Shaping a nanobody against a helix-turn-helix protein

The starting design is a nanobody that sits on a largely helical patch of its target, a helix-turn-helix domain-containing protein from Eubacteriales, using all three CDR loops and part of its framework. Every structure and effect on binding described here is predicted by computer rather than measured.

Target sequence: MNSTIIGDRIRELRTSAGMSGRQLAEAADVSPSFISDLEKNKSNPTINTIDRICSALGITLADFFAPAGAGQDPLPPDLRRLLESARNLDPDELTTVQHLLDILNRHKS

Starting nanobody: QVQLVEYGGGSVQAGGYLRLSCVASGSISSFSIAGWYRQAPGKERELVASITSGGITVYADSVKGRFTISRDNAKNTVYLQMNSLKPEDTAVYYCAAINLYGRIAAYWGQGTQVTVSS

This is the structural model for those sequences.
Amino acid sequence: MNSTIIGDRIRELRTSAGMSGRQLAEAADVSPSFISDLEKNKSNPTINTIDRICSALGITLADFFAPAGAGQDPLPPDLRRLLESARNLDPDELTTVQHLLDILNRHKS
Amino acid sequence: QVQLVEYGGGSVQAGGYLRLSCVASGSISSFSIAGWYRQAPGKERELVASITSGGITVYADSVKGRFTISRDNAKNTVYLQMNSLKPEDTAVYYCAAINLYGRIAAYWGQGTQVTVSS
């Protein structure tokens, strides 16, 4: 999942909850500028940071990465577990996992 | 689907207190967020206080230290204790239960009027 998708999803969830960026930042224990940059797709957060944001929104990490239900299959359970186990990955490591998922999705048949 | 009913609104003098209750027809703990929103005449609806399924709370800056949100899952009820009330707290207060996973959906009560006289 690239930074554009992550930022857009966070903005959608936050605004659906009626939260300001400052309110989400406080609840997730990050700076308001970090939320602003993330929603403008100017950074790639770690999985642990995404997990904190999810907790502040009352959802799980799996819920956050699940498709919106519009035309895509959810991740297989093993891949979902892989994402959960990768909570400490740095941004470069996360990018590698995203590429692996892209490759697997392209070769399904 | 869930129905939400607000109780506890009314009129009070500045400096007073009120306790709002929101009773849900279903499990309130199954929602990502349960909370209180308010709308004063001529203003947009704003978040007052919310609590996640995991217990994380958010407060508007204008109410921090004066308002407290809490939840009783056994009673499917969310409370808002409002202390040190000010005239600018005058608004219709709405309870909401919000899912932020799958199909995003919000369920709202009909609202209860809170009026604070100076």
């Amino acid at each position: 999942m690239n930074s554009t998708i992550i930022g857009d999803r966070i903005r959608e969830l936050r605004t659906s909850a009626g939260m300001s960026g400052r309110q989400l930042a406080e609840a997730a224990d990050v700076s308001p500028s970090f939320i602003s940059d993330l929603e403008k797709n100017k950074s790639n957060p770690t999985i642990n940071t995404i997990d904190r944001i999810c907790s502040a929104l009352g959802i799980t990490l799996a819920d956050f990465f699940a498709p919106a239900g519009a035309g895509q299959d959810p991740l297989p359970p093993d891949l979902r577990r892989l994402l959960e186990s990768a909570r400490n990955l740095d941004p470069d490591e996360l990018t590698t996992v995203q590429h692996l998922l892209d490759i697997l999705n392209r070769h399904k048949s | 689907q869930v129905q939400l009913v607000e109780y506890g609104g009314g009129s009070v003098q500045a400096g007073g207190y009120l306790r709002l209750s929101c009773v849900a027809s279903g499990s309130i703990s199954s929602f990502s967020i349960a909370g209180w929103y308010r709308q004063a005449p001529g203003k947009e609806r704003e978040l007052v206080a919310s609590i996640t399924s995991g217990g994380i709370t958010v407060y508007a800056d204008s109410v921090k230290g004066r308002f407290t949100i809490s939840r009783d899952n056994a009673k499917n009820t969310v409370y808002l204790q409002m202390n040190s009330l000010k005239p600018e707290d005058t608004a219709v207060y709405y309870c909401a239960a919000i899912n932020l996973y799958g199909r995003i959906a919000a369920y709202w009560g009909q609202g209860t009027q809170v009026t604070v006289s100076s």

Numbering is sequential along each chain, with no antibody scheme. The nanobody's CDR1 lies against target L57 and G58, CDR2 reaches from target G58 across to M19 and Q23, and CDR3 covers target E12, L13, S16, L57, I59 and D63. In the framework, Y37 hydrogen bonds to the backbone of target A17, L47 touches target G18, and K64 forms a salt bridge with target E26. This design is the first reference, meaning the best so far, from which each new design is made and against which it is judged. All substitutions are in the nanobody.

What does S32→Q + S50→W do? S32 in CDR1 rests on target G58, and S50 in CDR2 grazes target M19. The pair is predicted to destabilize the complex severely. No reliable pose emerges, perhaps because one or both larger side chains lack room.

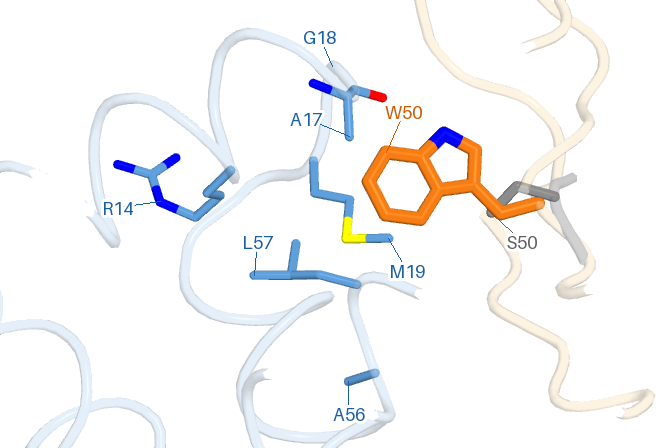
S50→W laid onto the reference pose near target A17, M19 and L57, with the old side chain gray, the new one orange and target residues blue. Each close-up shows one of several predicted models, with close polar atoms joined by dashes; the text goes by what most predictions agree on, which may be fewer bonds.

How does L100→F + Y101→R fare in CDR3? L100 touches target L13, S16 and L57, while Y101 lies against target I59 and D63. This design is predicted to stabilize the complex and becomes the reference. F100 keeps the leucine's partners and adds target I59, R101 touches only target D63, and nanobody I104 gains target S16. The ring may fill the hydrophobic patch better, and arginine may suit the acidic aspartate, but their contributions are not separated here.

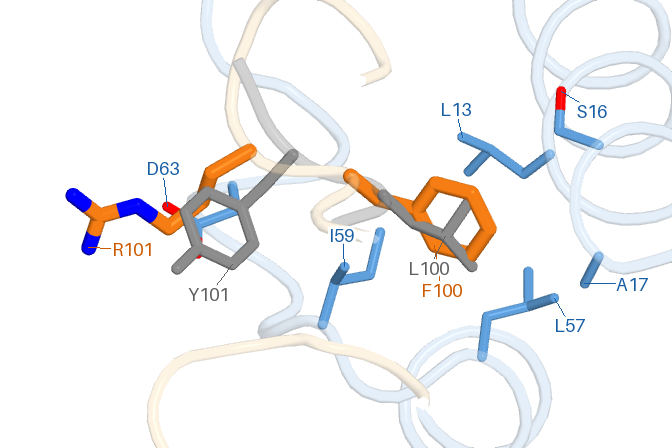
L100→F + Y101→R with target L13, S16, L57, I59 and D63.

What follows from T52→I? T52 in CDR2 sits against target G58. A large destabilization is predicted, and the nanobody can no longer be placed with confidence. Isoleucine replaces a hydroxyl with a larger nonpolar group, which probably fits poorly so near the target's backbone.

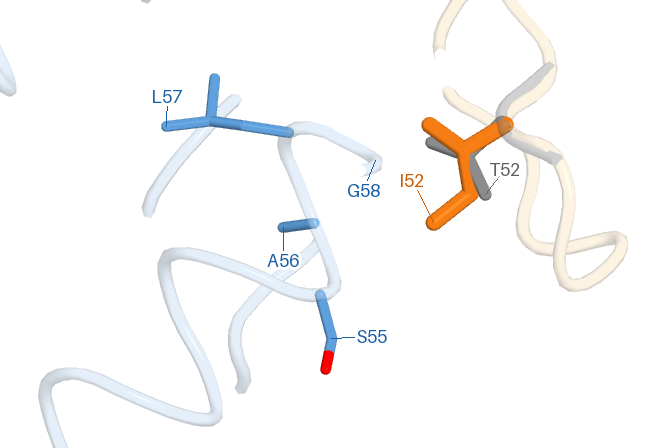
T52→I laid onto the reference pose beside target S55, A56, L57 and G58.

Does A34→L matter? A34 in CDR1 has no consistent contact with the target. The substitution is predicted to stabilize the complex and is carried forward. L34 has no steady partner on the target either, so contacts do not explain the gain. An effect on the nanobody's internal packing is one possibility.

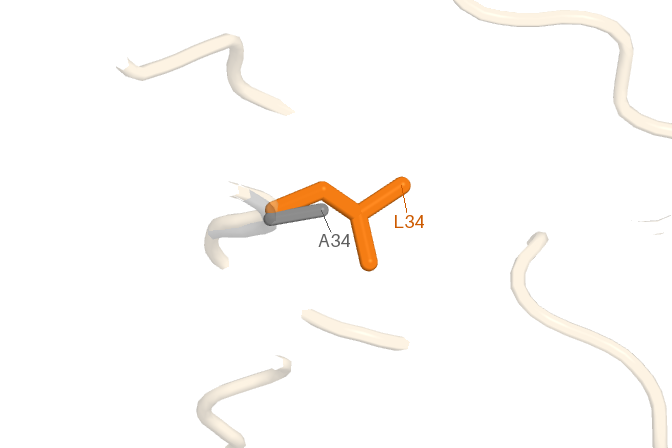
A34→L, with no target residue near enough to draw.

What happens with F100→L, a return to the original residue? F100 contacts target L13, S16, L57 and I59. Predicted stability is about the same, and the reference keeps F100. Leucine holds only target L13 and L57, while nanobody R101 picks up target I59 and loses a salt bridge with target D63. Either hydrophobic residue seems adequate, which cautions against crediting the earlier gain to phenylalanine alone.

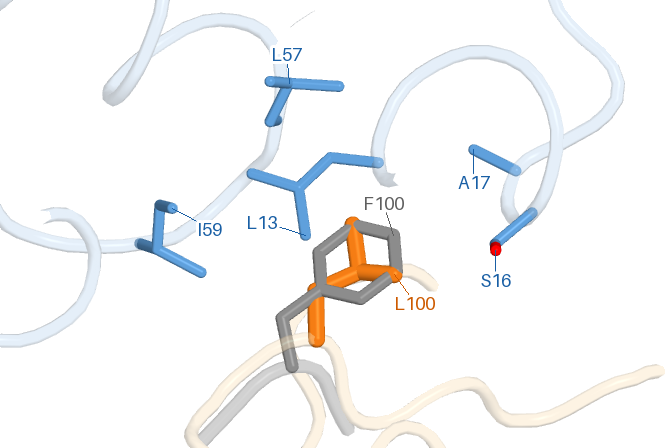
F100→L with target L13, S16, L57 and I59.

How do G54→R + V58→I + G102→R act together? In CDR2, G54 has no steady target contact and V58 rests on target M19 and Q23; in CDR3, G102 brushes target G69 and G71. The combination is predicted to destabilize the complex. Yet R54 hydrogen bonds to target S55, I58 adds target A27, and R102 hydrogen bonds to the backbone of target G69, G71 and Q72. Nanobody F100 loses target S16, hinting at a shifted fit, but the contacts do not identify the cause.

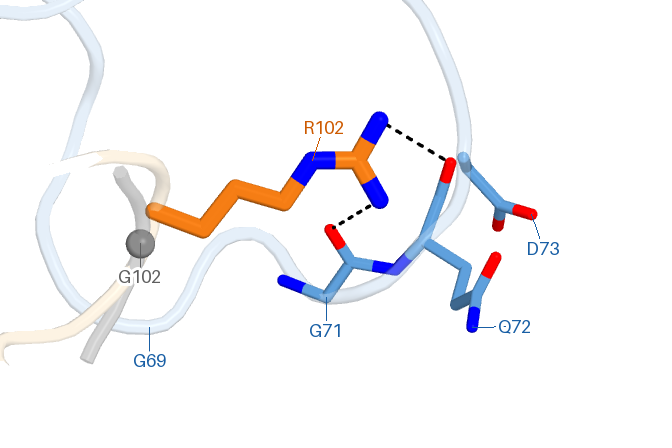
G102→R with target G69, G71, Q72 and D73.

What is the effect of S32→Y? In the reference, S32 both touches target G58 and hydrogen bonds to its backbone. Tyrosine is predicted to destabilize the complex greatly, leaving no trustworthy pose. Its hydroxyl sits at the far end of a bulky ring and probably cannot stand in for that of serine.

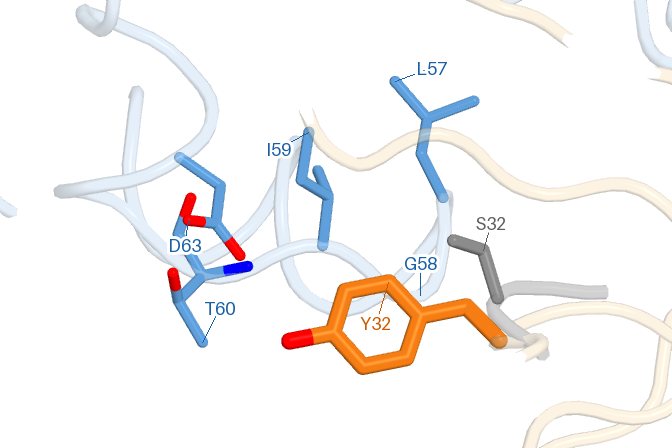
S32→Y laid onto the reference pose near target G58, I59 and T60.

And S32→G + V58→A? S32 holds the backbone of target G58, and V58 covers target M19 and Q23. The complex is predicted to be far less stable. G32 now only skims target G58, and A58 scarcely reaches target M19. The lost hydrogen bond, the lost nonpolar packing or both could be responsible.

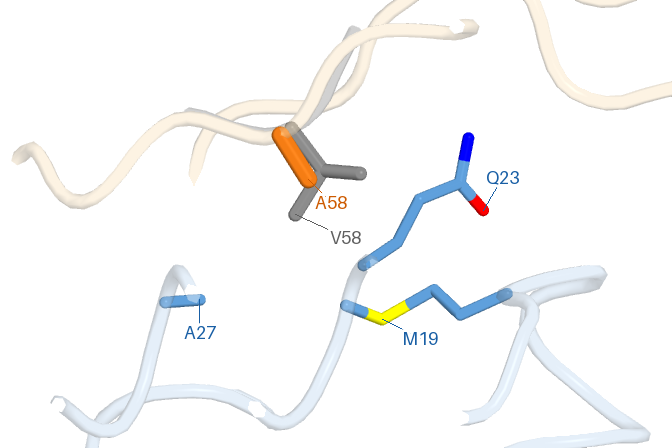
V58→A with target M19, Q23 and A27.

Where does I56→V lead? I56 in CDR2 lies against target A27, S55 and A56. The prediction is essentially unchanged, and I56 stays. Valine retains only target A56, suggesting that the contacts made with isoleucine's extra carbon contribute little.

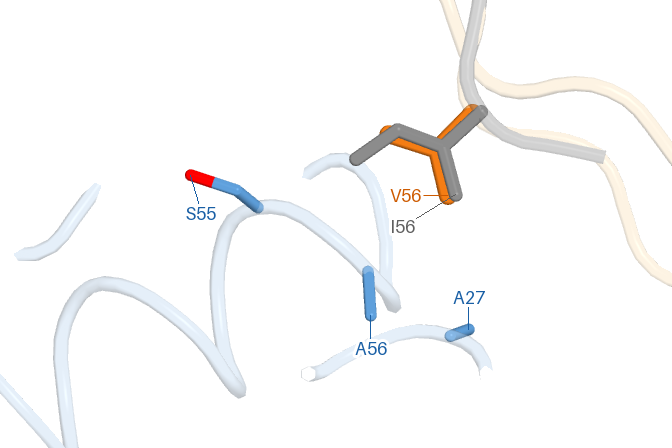
I56→V with target A27, S55 and A56.

What comes of T52→S + V58→T? T52 meets target G58, and V58 meets target M19 and Q23. Together the substitutions are predicted to destabilize the complex. S52 hydrogen bonds to the backbone of target S55, nanobody S53 gains a bond to the backbone of target G58, and T58 keeps valine's partners. A plausible cost is the polar hydroxyl of T58 beside the target's methionine, though this design does not isolate it.

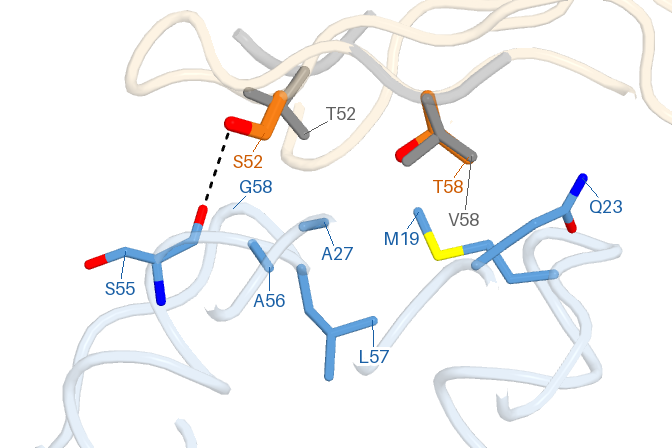
T52→S + V58→T with target M19, Q23, S55 and G58.

How does the complex respond to S32→H + T52→I + F100→Q? S32 and T52 both contact target G58, while F100 covers target L13, S16, L57 and I59. Strong destabilization is predicted, with no dependable pose to inspect. T52→I already does this alone, so little can be concluded about the histidine or the glutamine.

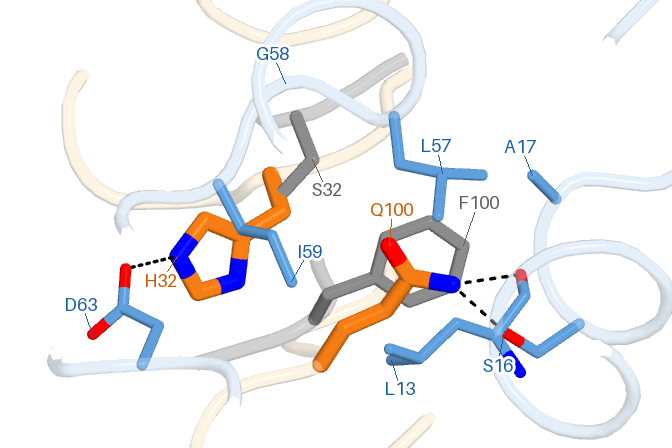
F100→Q and S32→H with target L13, L57, G58 and I59.

What about F100→I + I104→Y? These CDR3 residues share target L13 and S16, with F100 also reaching target L57 and I59, and I104 reaching target E12. This design is predicted to destabilize the complex sharply, and its placement is uncertain. Branching near the backbone at 100 or a larger ring at 104 may spoil the fit over the target helix.

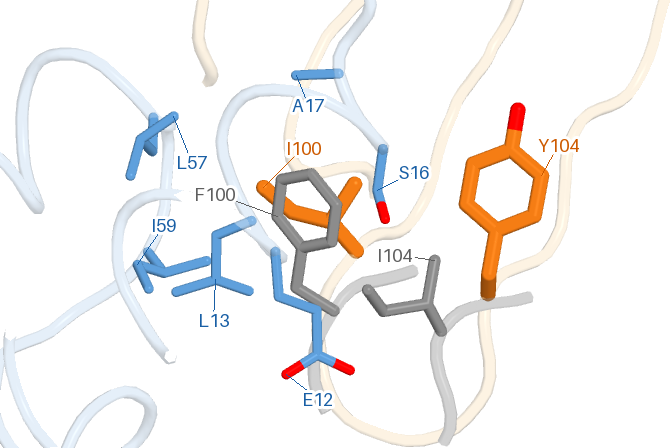
F100→I + I104→Y with target E12, L13, S16 and L57.

What does T52→M bring? The threonine it replaces lies against target G58. Methionine is predicted to destabilize the complex heavily, and no convincing pose is found. Since a flexible side chain fares like the branched isoleucine, size or the missing hydroxyl is a likelier problem than branching.

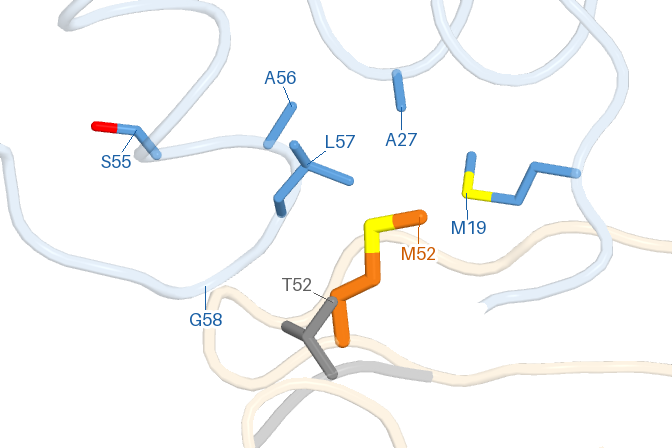
T52→M laid onto the reference pose near target S55, A56 and G58.

How does S50→G + V58→F turn out? S50 lightly touches target M19, and V58 sits on target M19 and Q23. The prediction is a much less stable complex. G50 has no steady contact and F58 keeps only target M19. Nanobody I56 loses target A56 and nanobody F100 loses target S16, although nanobody S53 gains a hydrogen bond to the backbone of target G58. The ring may push the interface out of register, or glycine may loosen CDR2.

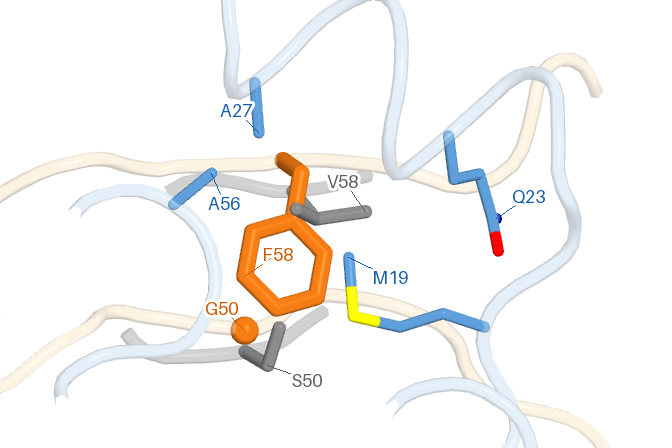
S50→G + V58→F with target M19, Q23, A27 and A56.

What results from T52→S + G54→R + G102→R? T52 touches target G58, G54 has no regular partner, and G102 grazes target G69 and G71. This combination is predicted to stabilize the complex and becomes the reference. Nanobody S52 and S53 hydrogen bond to the backbone of target S55 and G58, respectively, and R54 both touches and hydrogen bonds to target S55. R102 makes a backbone-to-backbone hydrogen bond with target G69 and lies along target G71 and Q72. These added contacts probably help, though no single substitution can take the credit. Each appears earlier in a less favorable design that also alters nanobody V58, which points to V58→I and V58→T as the likely liabilities there.

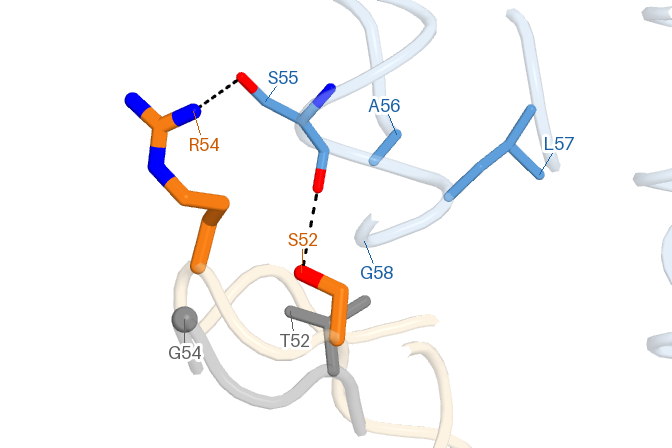
T52→S and G54→R with target S55, A56, L57 and G58.

What does S53→F + F100→W change? S53 hydrogen bonds to the backbone of target G58, and F100 rests on target L13, S16, L57 and I59. The pair is predicted to destabilize the complex by a wide margin and yields no reliable pose. Phenylalanine removes a hydroxyl and tryptophan may overfill the hydrophobic patch; either could account for the result.

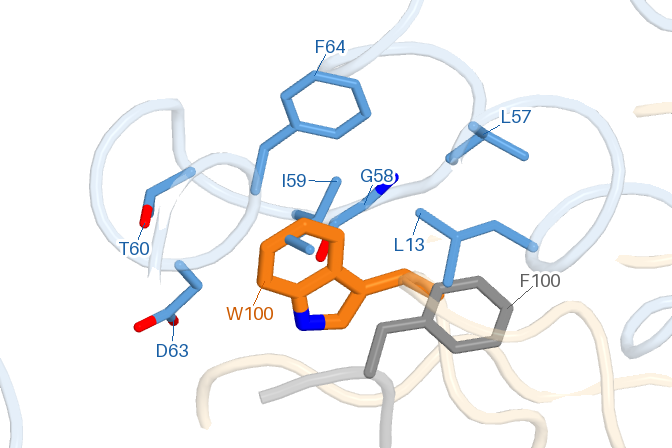
F100→W laid onto the reference pose near target L13, L57, I59 and F64.

The best design overall carries A34→L + T52→S + G54→R + L100→F + Y101→R + G102→R. It is predicted to form a far more stable complex than the starting design, with moderate confidence in the modelled interface.

Final nanobody: QVQLVEYGGGSVQAGGYLRLSCVASGSISSFSILGWYRQAPGKERELVASISSRGITVYADSVKGRFTISRDNAKNTVYLQMNSLKPEDTAVYYCAAINFRRRIAAYWGQGTQVTVSS

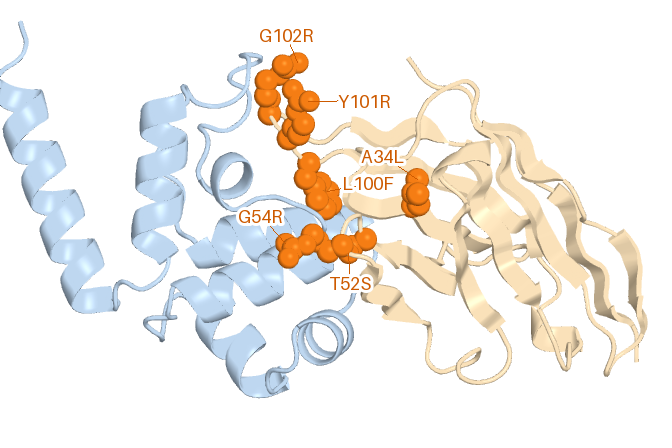
The whole final complex, with the target pale blue, the nanobody pale orange and side chains that differ from the start as orange spheres.

For this target, the predictions favor a binder with small hydroxyl-bearing residues facing the backbone from target S55 to G58, supplied here by serines at 32, 52 and 53. They also favor hydrophobic residues of the proper size: phenylalanine or leucine at 100 over target L13 and L57, valine at 58 on target M19 and Q23, and isoleucine or valine at 56 on target A56. Nanobody I104 and the framework contacts of Y37, L47 and K64 persist, though none is tested alone. Arginines at 54, 101 and 102 are favored in combinations, where they meet target S55, D63 and the G69 to Q72 loop, and leucine at 34 helps without steady contact. The predictions argue against bulky residues at binder positions 32 and 52, and every design that replaces V58 or puts a new large aromatic at 50, 53 or 104 fares worse, although always alongside other substitutions.